Editing an antibody Fv against a cold-shock protein

The target was a cold-shock protein from a Magnetococcales bacterium. Its site comprised a short helix, the loop after it, and neighbouring loop and strand residues.

Target sequence: MTKGIVKWFCANKGYGFIEPIDPEGSADIFIHLTAVERSGYDQLEKGQEVLFTLEDDPRKGRKSIVSVEVV

Starting Fv: VH: EVQLVESGGGLVQPDGSLRLSCAVSGYSFDYNNRMNWIRQAPGKGLEWVASVARTGLTFYNPSVKGRITISRDDSKNTFYLQMNSLRAEDTAVYYCARGLQPSRPRDFAVWGQGTLVTVSS VL: DIQLTQSPSSLSASVGDRVTITCRASQSVTRGSNKFLNWYQQKPGKAPKLLIYAASTLQSGVPSRFSGSGSGTDFTLTISSLQPEDFATYYCQQGYSNLSTFGQGTKVEIK

In silico complex, binder last:
Amino acid sequence: MTKGIVKWFCANKGYGFIEPIDPEGSADIFIHLTAVERSGYDQLEKGQEVLFTLEDDPRKGRKSIVSVEVV
Amino acid sequence: EVQLVESGGGLVQPDGSLRLSCAVSGYSFDYNNRMNWIRQAPGKGLEWVASVARTGLTFYNPSVKGRITISRDDSKNTFYLQMNSLRAEDTAVYYCARGLQPSRPRDFAVWGQGTLVTVSS
Amino acid sequence: DIQLTQSPSSLSASVGDRVTITCRASQSVTRGSNKFLNWYQQKPGKAPKLLIYAASTLQSGVPSRFSGSGSGTDFTLTISSLQPEDFATYYCQQGYSNLSTFGQGTKVEIK
């Protein structure tokens, strides 16, 4: 579980980005609306503190968020 | 004002099938709230059955064990509950319901009037 | 699954009485400061009506004689002065999990 802040999220676009808190200065991480819905939310809002879980996405060559919890 | 109207209930024999509809009218459709089906057997409490989210992601009560399929058709502003292999214990009034706040999609603020499903030989 | 147990299952009361109904969850339905416990009123032949969400927030149009409190696993609905229109069945419900559940209900009847 990693801690981050919602940088922005747009339900109409179906995605957003989380800014990780630890380690500081880490690149923003993409989050798809499906992962948000699976986690029990219909959207996220800028500035929310979240705990999230990452998995590698070999098709994209980058990590994806698979679950979130708003603190 | 958002309004929900269920239809498609009726009398059906055991092991039969029925498709319920939930028509949505009124207020804006740019809300991302999921749609939910809740049922109530005669004289009994409320039981959540299924939900479908904006992306089509679905959630089911384990008690319905793949006999029930929820879906949505955004072009018709309508949600469906396909019920198969019906049993006596599926006899209930079926409600569709939804939240009004995206961060709280399971605060069921809006309900339809319900549609009765009776499974009887 | 998160089980909700209401107490009492039924009660008889007079107009003007203070009524208290409790709901106990089998696990916490609180996440941070967010409380995922709601209360509904249902009259015979009618759909349920949301009274209180987030444990203590009154839904628009609900009279102020209704109040809710609690956190974690223990929650309470209070009607400060029962009115004739308040005789109904009351349900708690958790919206914490994608697999939402309801309490078994509490019937409030005229004495």

All structures and changes in binding were computed, and none was measured experimentally. Numbering ran sequentially along each chain, following no antibody scheme. Initially, the heavy-chain loops gathered around target Glu37 and Asp42, while the light chain reached target Arg38, Tyr41 and Glu69. Each variant was compared with the parent, the best design up to that point.

1. Heavy-chain F59Y added a hydroxyl to a CDR-H2 ring that grazed target Glu37 and Arg38. With F59Y, the binder was predicted to hold the target far less firmly. No reliable pose emerged, and such marginal contacts did not explain the loss.

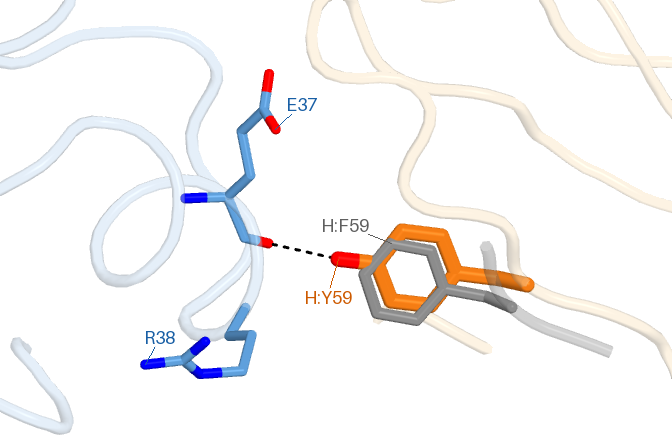
Heavy-chain F59Y beside target Glu37 and Arg38, with the old side chain gray, the new one orange and target residues blue. Dashes in these pictures mark polar contacts in a single prediction; the text counts only contacts that most of the models share.

2. Heavy-chain R54H and P102K came with light-chain G32W. Arg54 had contacted target Ala11, Asn12 and Glu37, Pro102 had met target Asp42 and Gln43, and Gly32 had brushed target Val71. All told, the variant was modelled to bind far more weakly. It could not be placed confidently, and no single edit could be blamed.

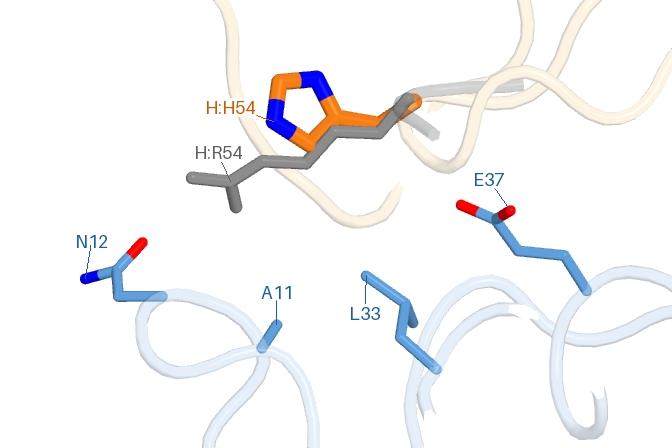
Heavy-chain R54H, overlaid on the parent's pose, near target Ala11, Asn12, Leu33 and Glu37.

3. Heavy-chain T55N joined light-chain R31M and N98Y. The old residues had hydrogen-bonded to target Glu37, Tyr41 and the Arg38 backbone, respectively, and Arg31 had also paired with target Glu69. With these edits, the complex was expected to be much less stable. Its pose was uncertain, perhaps because several polar anchors changed together.

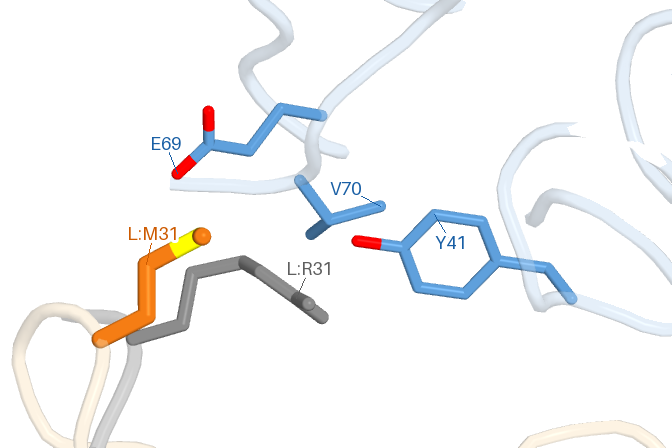
Light-chain R31M, overlaid on the parent's pose, near target Tyr41, Glu69 and Val70.

4. Light-chain G32L replaced the CDR-L1 glycine that skimmed target Val71. When it was introduced into the parent, predicted binding improved, and the edit was kept. Leu32 rested against target Leu51 and Val71, probably covering a hydrophobic patch that glycine left exposed. Light-chain Asn34 gained a hydrogen bond to the target Val70 backbone, while light-chain Arg31 lost its bond to target Tyr41.

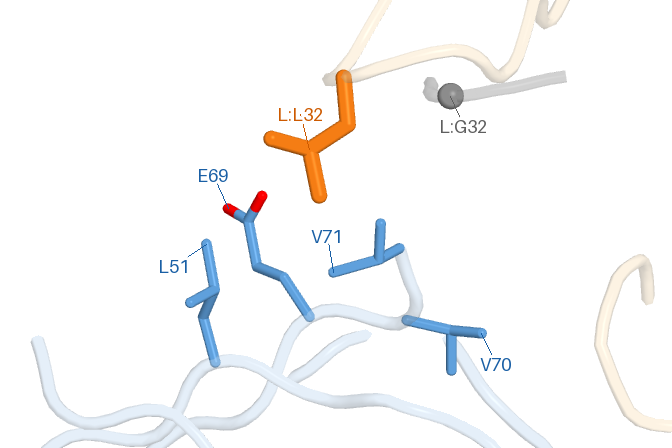
Light-chain G32L with target Leu51, Glu69, Val70 and Val71.

5. Light-chain N98K changed the CDR-L3 asparagine that hydrogen-bonded to the target Arg38 backbone. Carrying N98K, the binder formed a far weaker predicted interaction than the parent. No dependable pose remained. Lysine may have been too long to preserve the bond, while also bringing positive charge near Arg38.

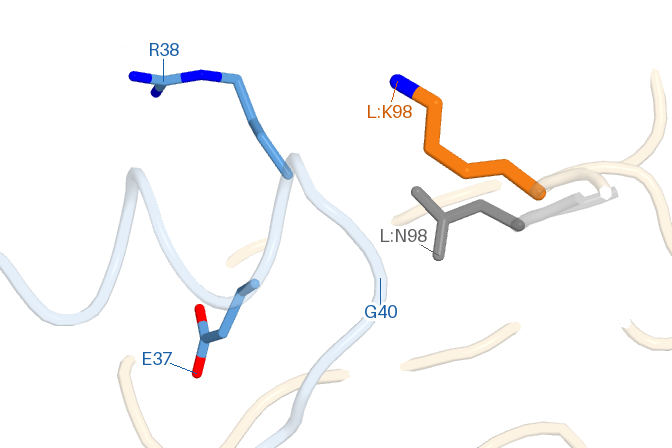
Light-chain N98K, overlaid on the parent's pose, near target Glu37, Arg38 and Gly40.

6. Heavy-chain D30Y and Y31K altered CDR-H1 residues without lasting target contacts, and heavy-chain A53M enlarged a CDR-H2 residue lying against target Glu37. With these edits, the modelled binder held the target less firmly. Met53 still met Glu37 and Tyr30 grazed target Asp42 and Gln43, but heavy-chain Arg34 lost hydrogen bonds to Glu37 and Asp42. Crowding by methionine was one possible cause.

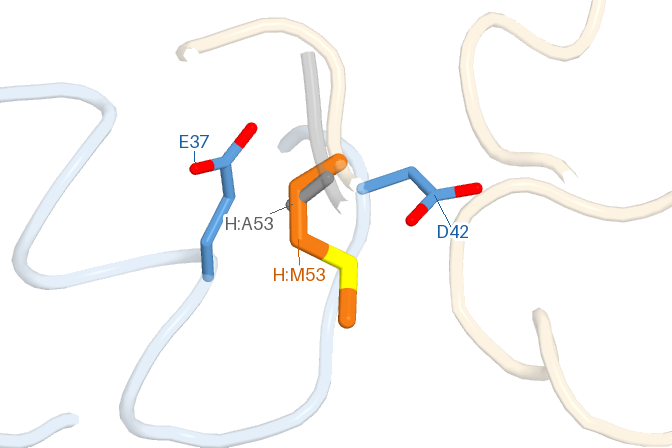
Heavy-chain A53M with target Glu37 and Asp42.

7. Heavy-chain N33R, T55S and S103T spanned all three heavy-chain CDRs. Asn33 had brushed target Asp42, Thr55 had contacted target Leu33 and hydrogen-bonded to Glu37, and Ser103 had skimmed target Tyr41 and Gln48. Overall, the variant was predicted to bind more strongly, and it became the parent. Arg33 formed a salt bridge with Asp42, Ser55 preserved the Glu37 bonds, and Thr103 leaned on Tyr41. Charge pairing and added packing plausibly outweighed the contacts that heavy-chain Arg54 lost with target Ala11 and Asn12.

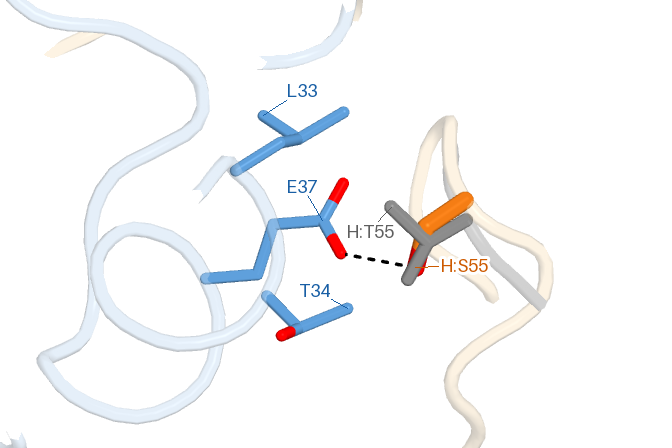
Heavy-chain T55S with target Leu33, Thr34 and Glu37.

8. Heavy-chain Y31K, N32D and R54D came together. Tyr31 and Asn32 had hydrogen-bonded to target Asn12, and Arg54 had contacted target Leu33 and Glu37. Once the binder acquired these edits, the computed complex was far less stable. The Asn12 bonds disappeared, although Asp32 bonded to target Gln43 and Asp54 kept the arginine's contacts. The new carboxylates probably suited this acidic surface poorly.

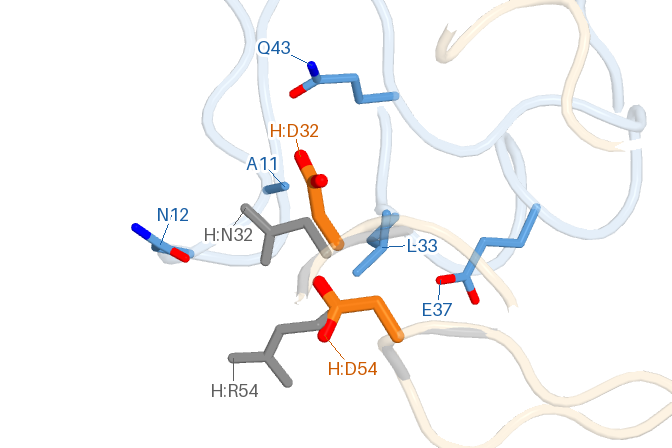
Heavy-chain R54D and N32D with target Ala11, Asn12, Leu33, Glu37 and Gln43.

9. Heavy-chain M35G, A53G and R106Q shortened three side chains. Met35 had made no persistent contact, Ala53 had pressed against target Glu37, and Arg106 had grazed target Gly40. When these edits entered the parent, predicted binding improved, and all were carried forward. Of the new residues, only Gly53 even brushed the target. Elsewhere, heavy-chain Asp30 and Arg54 and light-chain Arg31 gained hydrogen bonds to target Gln43, Asn12 and Tyr41, respectively. Arg31 lost its salt bridge to target Glu69, and heavy-chain Arg34 its bond to Glu37. Reduced bulk may have let the loops resettle.

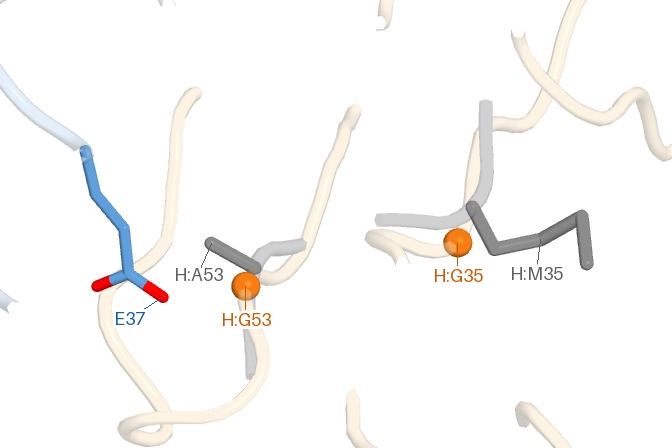
Heavy-chain A53G and M35G with target Glu37.

10. Heavy-chain N32E and T103I accompanied light-chain R31M. Asn32 had touched target Ala11, Thr103 target Tyr41, and Arg31 both Tyr41 and target Glu69. Carrying these edits, the binder formed a weaker modelled interaction than the parent. Glu32 and Ile103 retained the packing, but Met31 reached only Glu69. Heavy-chain Asp30 lost its bond to target Gln43, and heavy-chain Arg33 its salt bridge to target Asp42. These polar losses likely contributed.

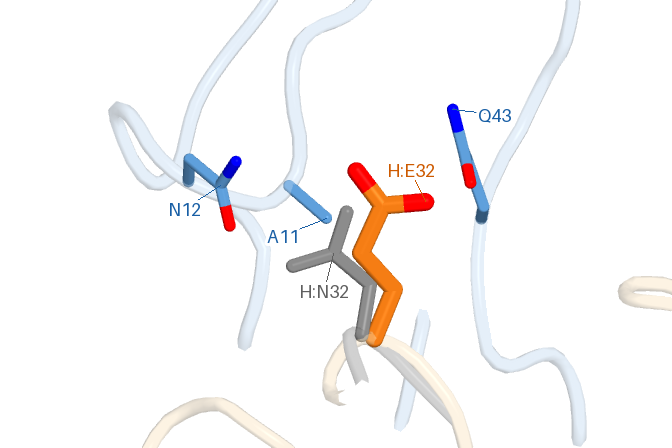
Heavy-chain N32E with target Ala11, Asn12 and Gln43.

11. Heavy-chain G53N put an amide side chain where glycine had lightly touched target Glu37. With G53N, the binder was predicted to hold the target much less firmly. No trustworthy pose was found, suggesting little room for a side chain beside the target helix.

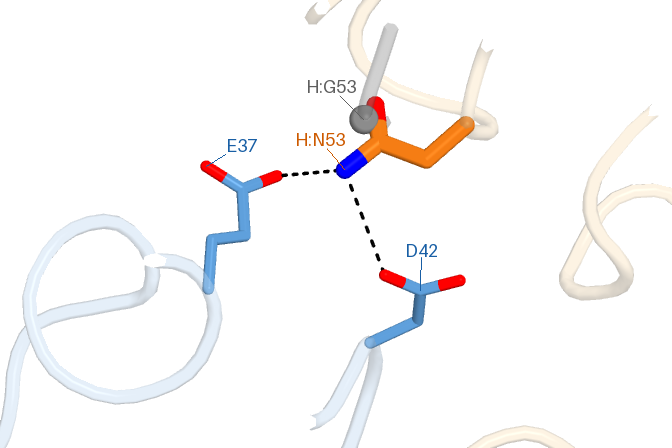
Heavy-chain G53N with target Glu37 and Asp42.

12. Heavy-chain D30E, F59Y and T103N changed residues that contacted target Gln43, Glu37 and Tyr41, respectively. All told, the variant was computed to bind more weakly. Asn103 stayed against Tyr41 and Tyr59 remained peripheral, but Glu30 lost the Gln43 hydrogen bond. Heavy-chain Leu57 shifted from Glu37 to target Thr34, and Tyr41 lost a bond from heavy-chain Arg34 and packing from light-chain Arg31. A looser fit around the target loop seemed likely.

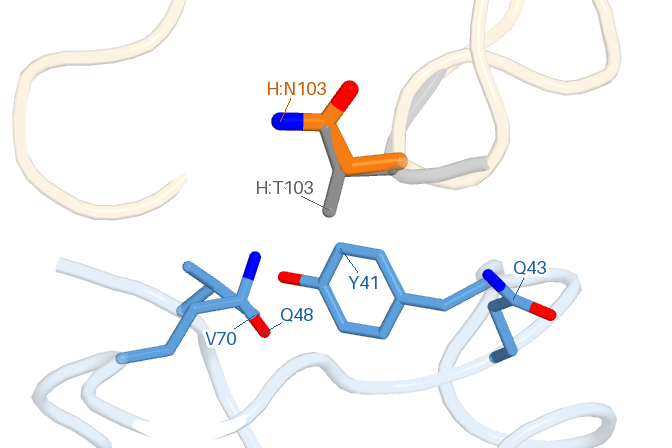
Heavy-chain T103N with target Tyr41, Gln43, Gln48 and Val70.

13. Heavy-chain S55E replaced a serine that touched target Leu33 and bonded to target Glu37 through both backbone and hydroxyl. With this edit in place, the complex was expected to be far less stable. Glu55 kept the packing and backbone bond but lost the side-chain bond. Exchanging a hydrogen-bond donor for a carboxylate probably also repelled Glu37.

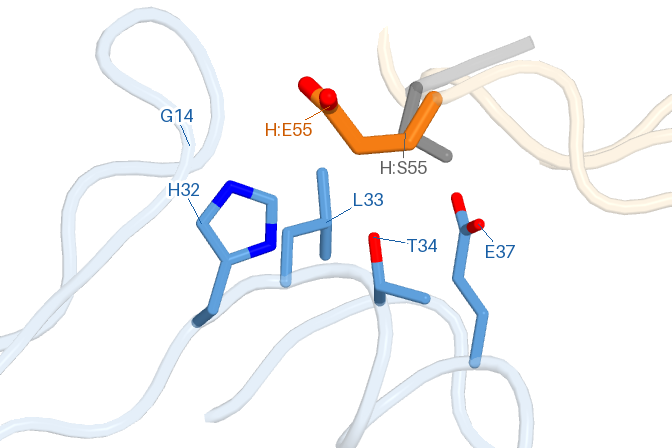
Heavy-chain S55E with target Gly14, His32, Leu33, Thr34 and Glu37.

14. Heavy-chain G53I and R54P came with light-chain S97N. Gly53 had skimmed target Glu37, Arg54 had engaged target Ala11, Asn12, Leu33 and Glu37, and Ser97 had no regular partner. When these were introduced, predicted binding was greatly weakened. Ile53 met Glu37, but Pro54 only grazed target Asp42, and heavy-chain Asp30 and Arg33 lost their bonds to the target. Proline lacks a backbone NH, which plausibly explained the missing Glu37 bond, although isoleucine's bulk could also have mattered.

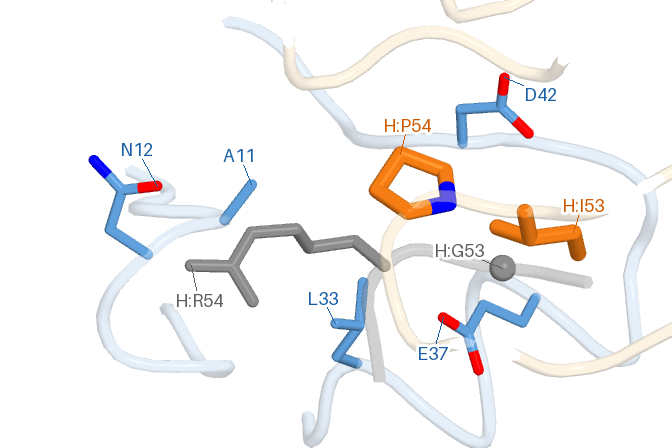
Heavy-chain R54P and G53I with target Ala11, Asn12, Leu33, Glu37 and Asp42.

15. Heavy-chain T103S joined light-chain N34S and N98Y. Thr103 had rested on target Tyr41, while the asparagines had bonded to the target backbone, Asn34 at Val70 and Asn98 at Glu37 and Arg38. Carrying these edits, the binder formed a weaker predicted interaction than the parent. Ser103 still met Tyr41, but neither Ser34 nor Tyr98 maintained contact. Those losses, with others at target Tyr41 and Gln43, apparently outweighed restored bonds from heavy-chain Arg34 to Glu37 and light-chain Arg31 to target Glu69.

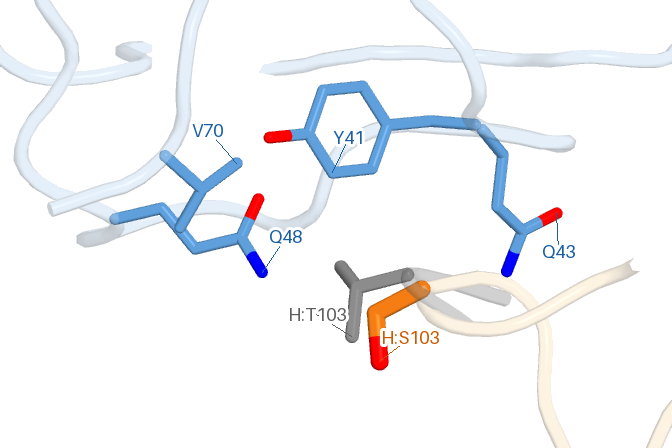
Heavy-chain T103S with target Tyr41, Gln43, Gln48 and Val70.

16. Heavy-chain R34I and G53E accompanied light-chain N98D. Arg34 had formed a salt bridge with target Asp42 and bonded to the target Tyr41 backbone, Gly53 had brushed target Glu37, and Asn98 had bonded to the target helix backbone. With these edits, the modelled binder held the target far less firmly. Its placement was unresolved. Removing a positive charge and adding two negative ones probably opposed the site's carboxylates.

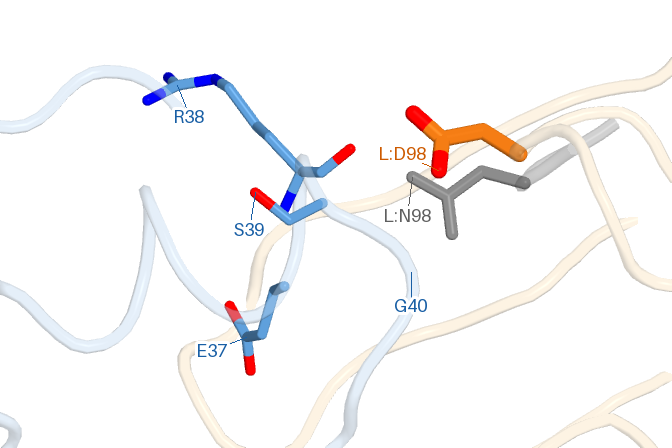
Light-chain N98D, overlaid on the parent's pose, near target Glu37, Arg38, Ser39 and Gly40.

The best design was variant 9, which had a confidently modelled interface and was predicted to bind far better than the start. It carried light-chain G32L and heavy-chain N33R, M35G, A53G, T55S, S103T and R106Q.

Final Fv: VH: EVQLVESGGGLVQPDGSLRLSCAVSGYSFDYNRRGNWIRQAPGKGLEWVASVGRSGLTFYNPSVKGRITISRDDSKNTFYLQMNSLRAEDTAVYYCARGLQPTRPQDFAVWGQGTLVTVSS VL: DIQLTQSPSSLSASVGDRVTITCRASQSVTRLSNKFLNWYQQKPGKAPKLLIYAASTLQSGVPSRFSGSGSGTDFTLTISSLQPEDFATYYCQQGYSNLSTFGQGTKVEIK

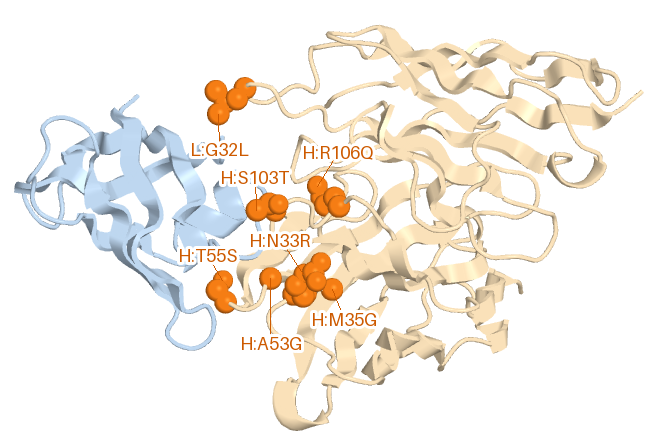
The final complex, with the target pale blue, the binder pale orange and side chains that differ from the start as orange spheres.

The predictions favored positive charge and hydrogen-bond donors around the target's acidic residues: heavy-chain Arg33 and Arg34 at Asp42, and the heavy-chain Arg54 backbone and Ser55 hydroxyl at Glu37. They also favored a minimal residue at heavy-chain position 53 and leucine at light-chain position 32, against target Leu51 and Val71. That leucine was the only improvement isolated to one edit. Heavy-chain Pro102, Thr103 and Pro105 and light-chain Arg31 lined the target loop around Tyr41, while light-chain Asn34 and Asn98 supplied short amides for the target backbone.

Single edits argued against asparagine at heavy-chain position 53, glutamate at 55 and tyrosine at 59, and against lysine at light-chain position 98. Combined edits suggested, less firmly, avoiding other bulky residues at heavy-chain position 53, proline at 54, and added negative charge facing target Glu37 and Asp42.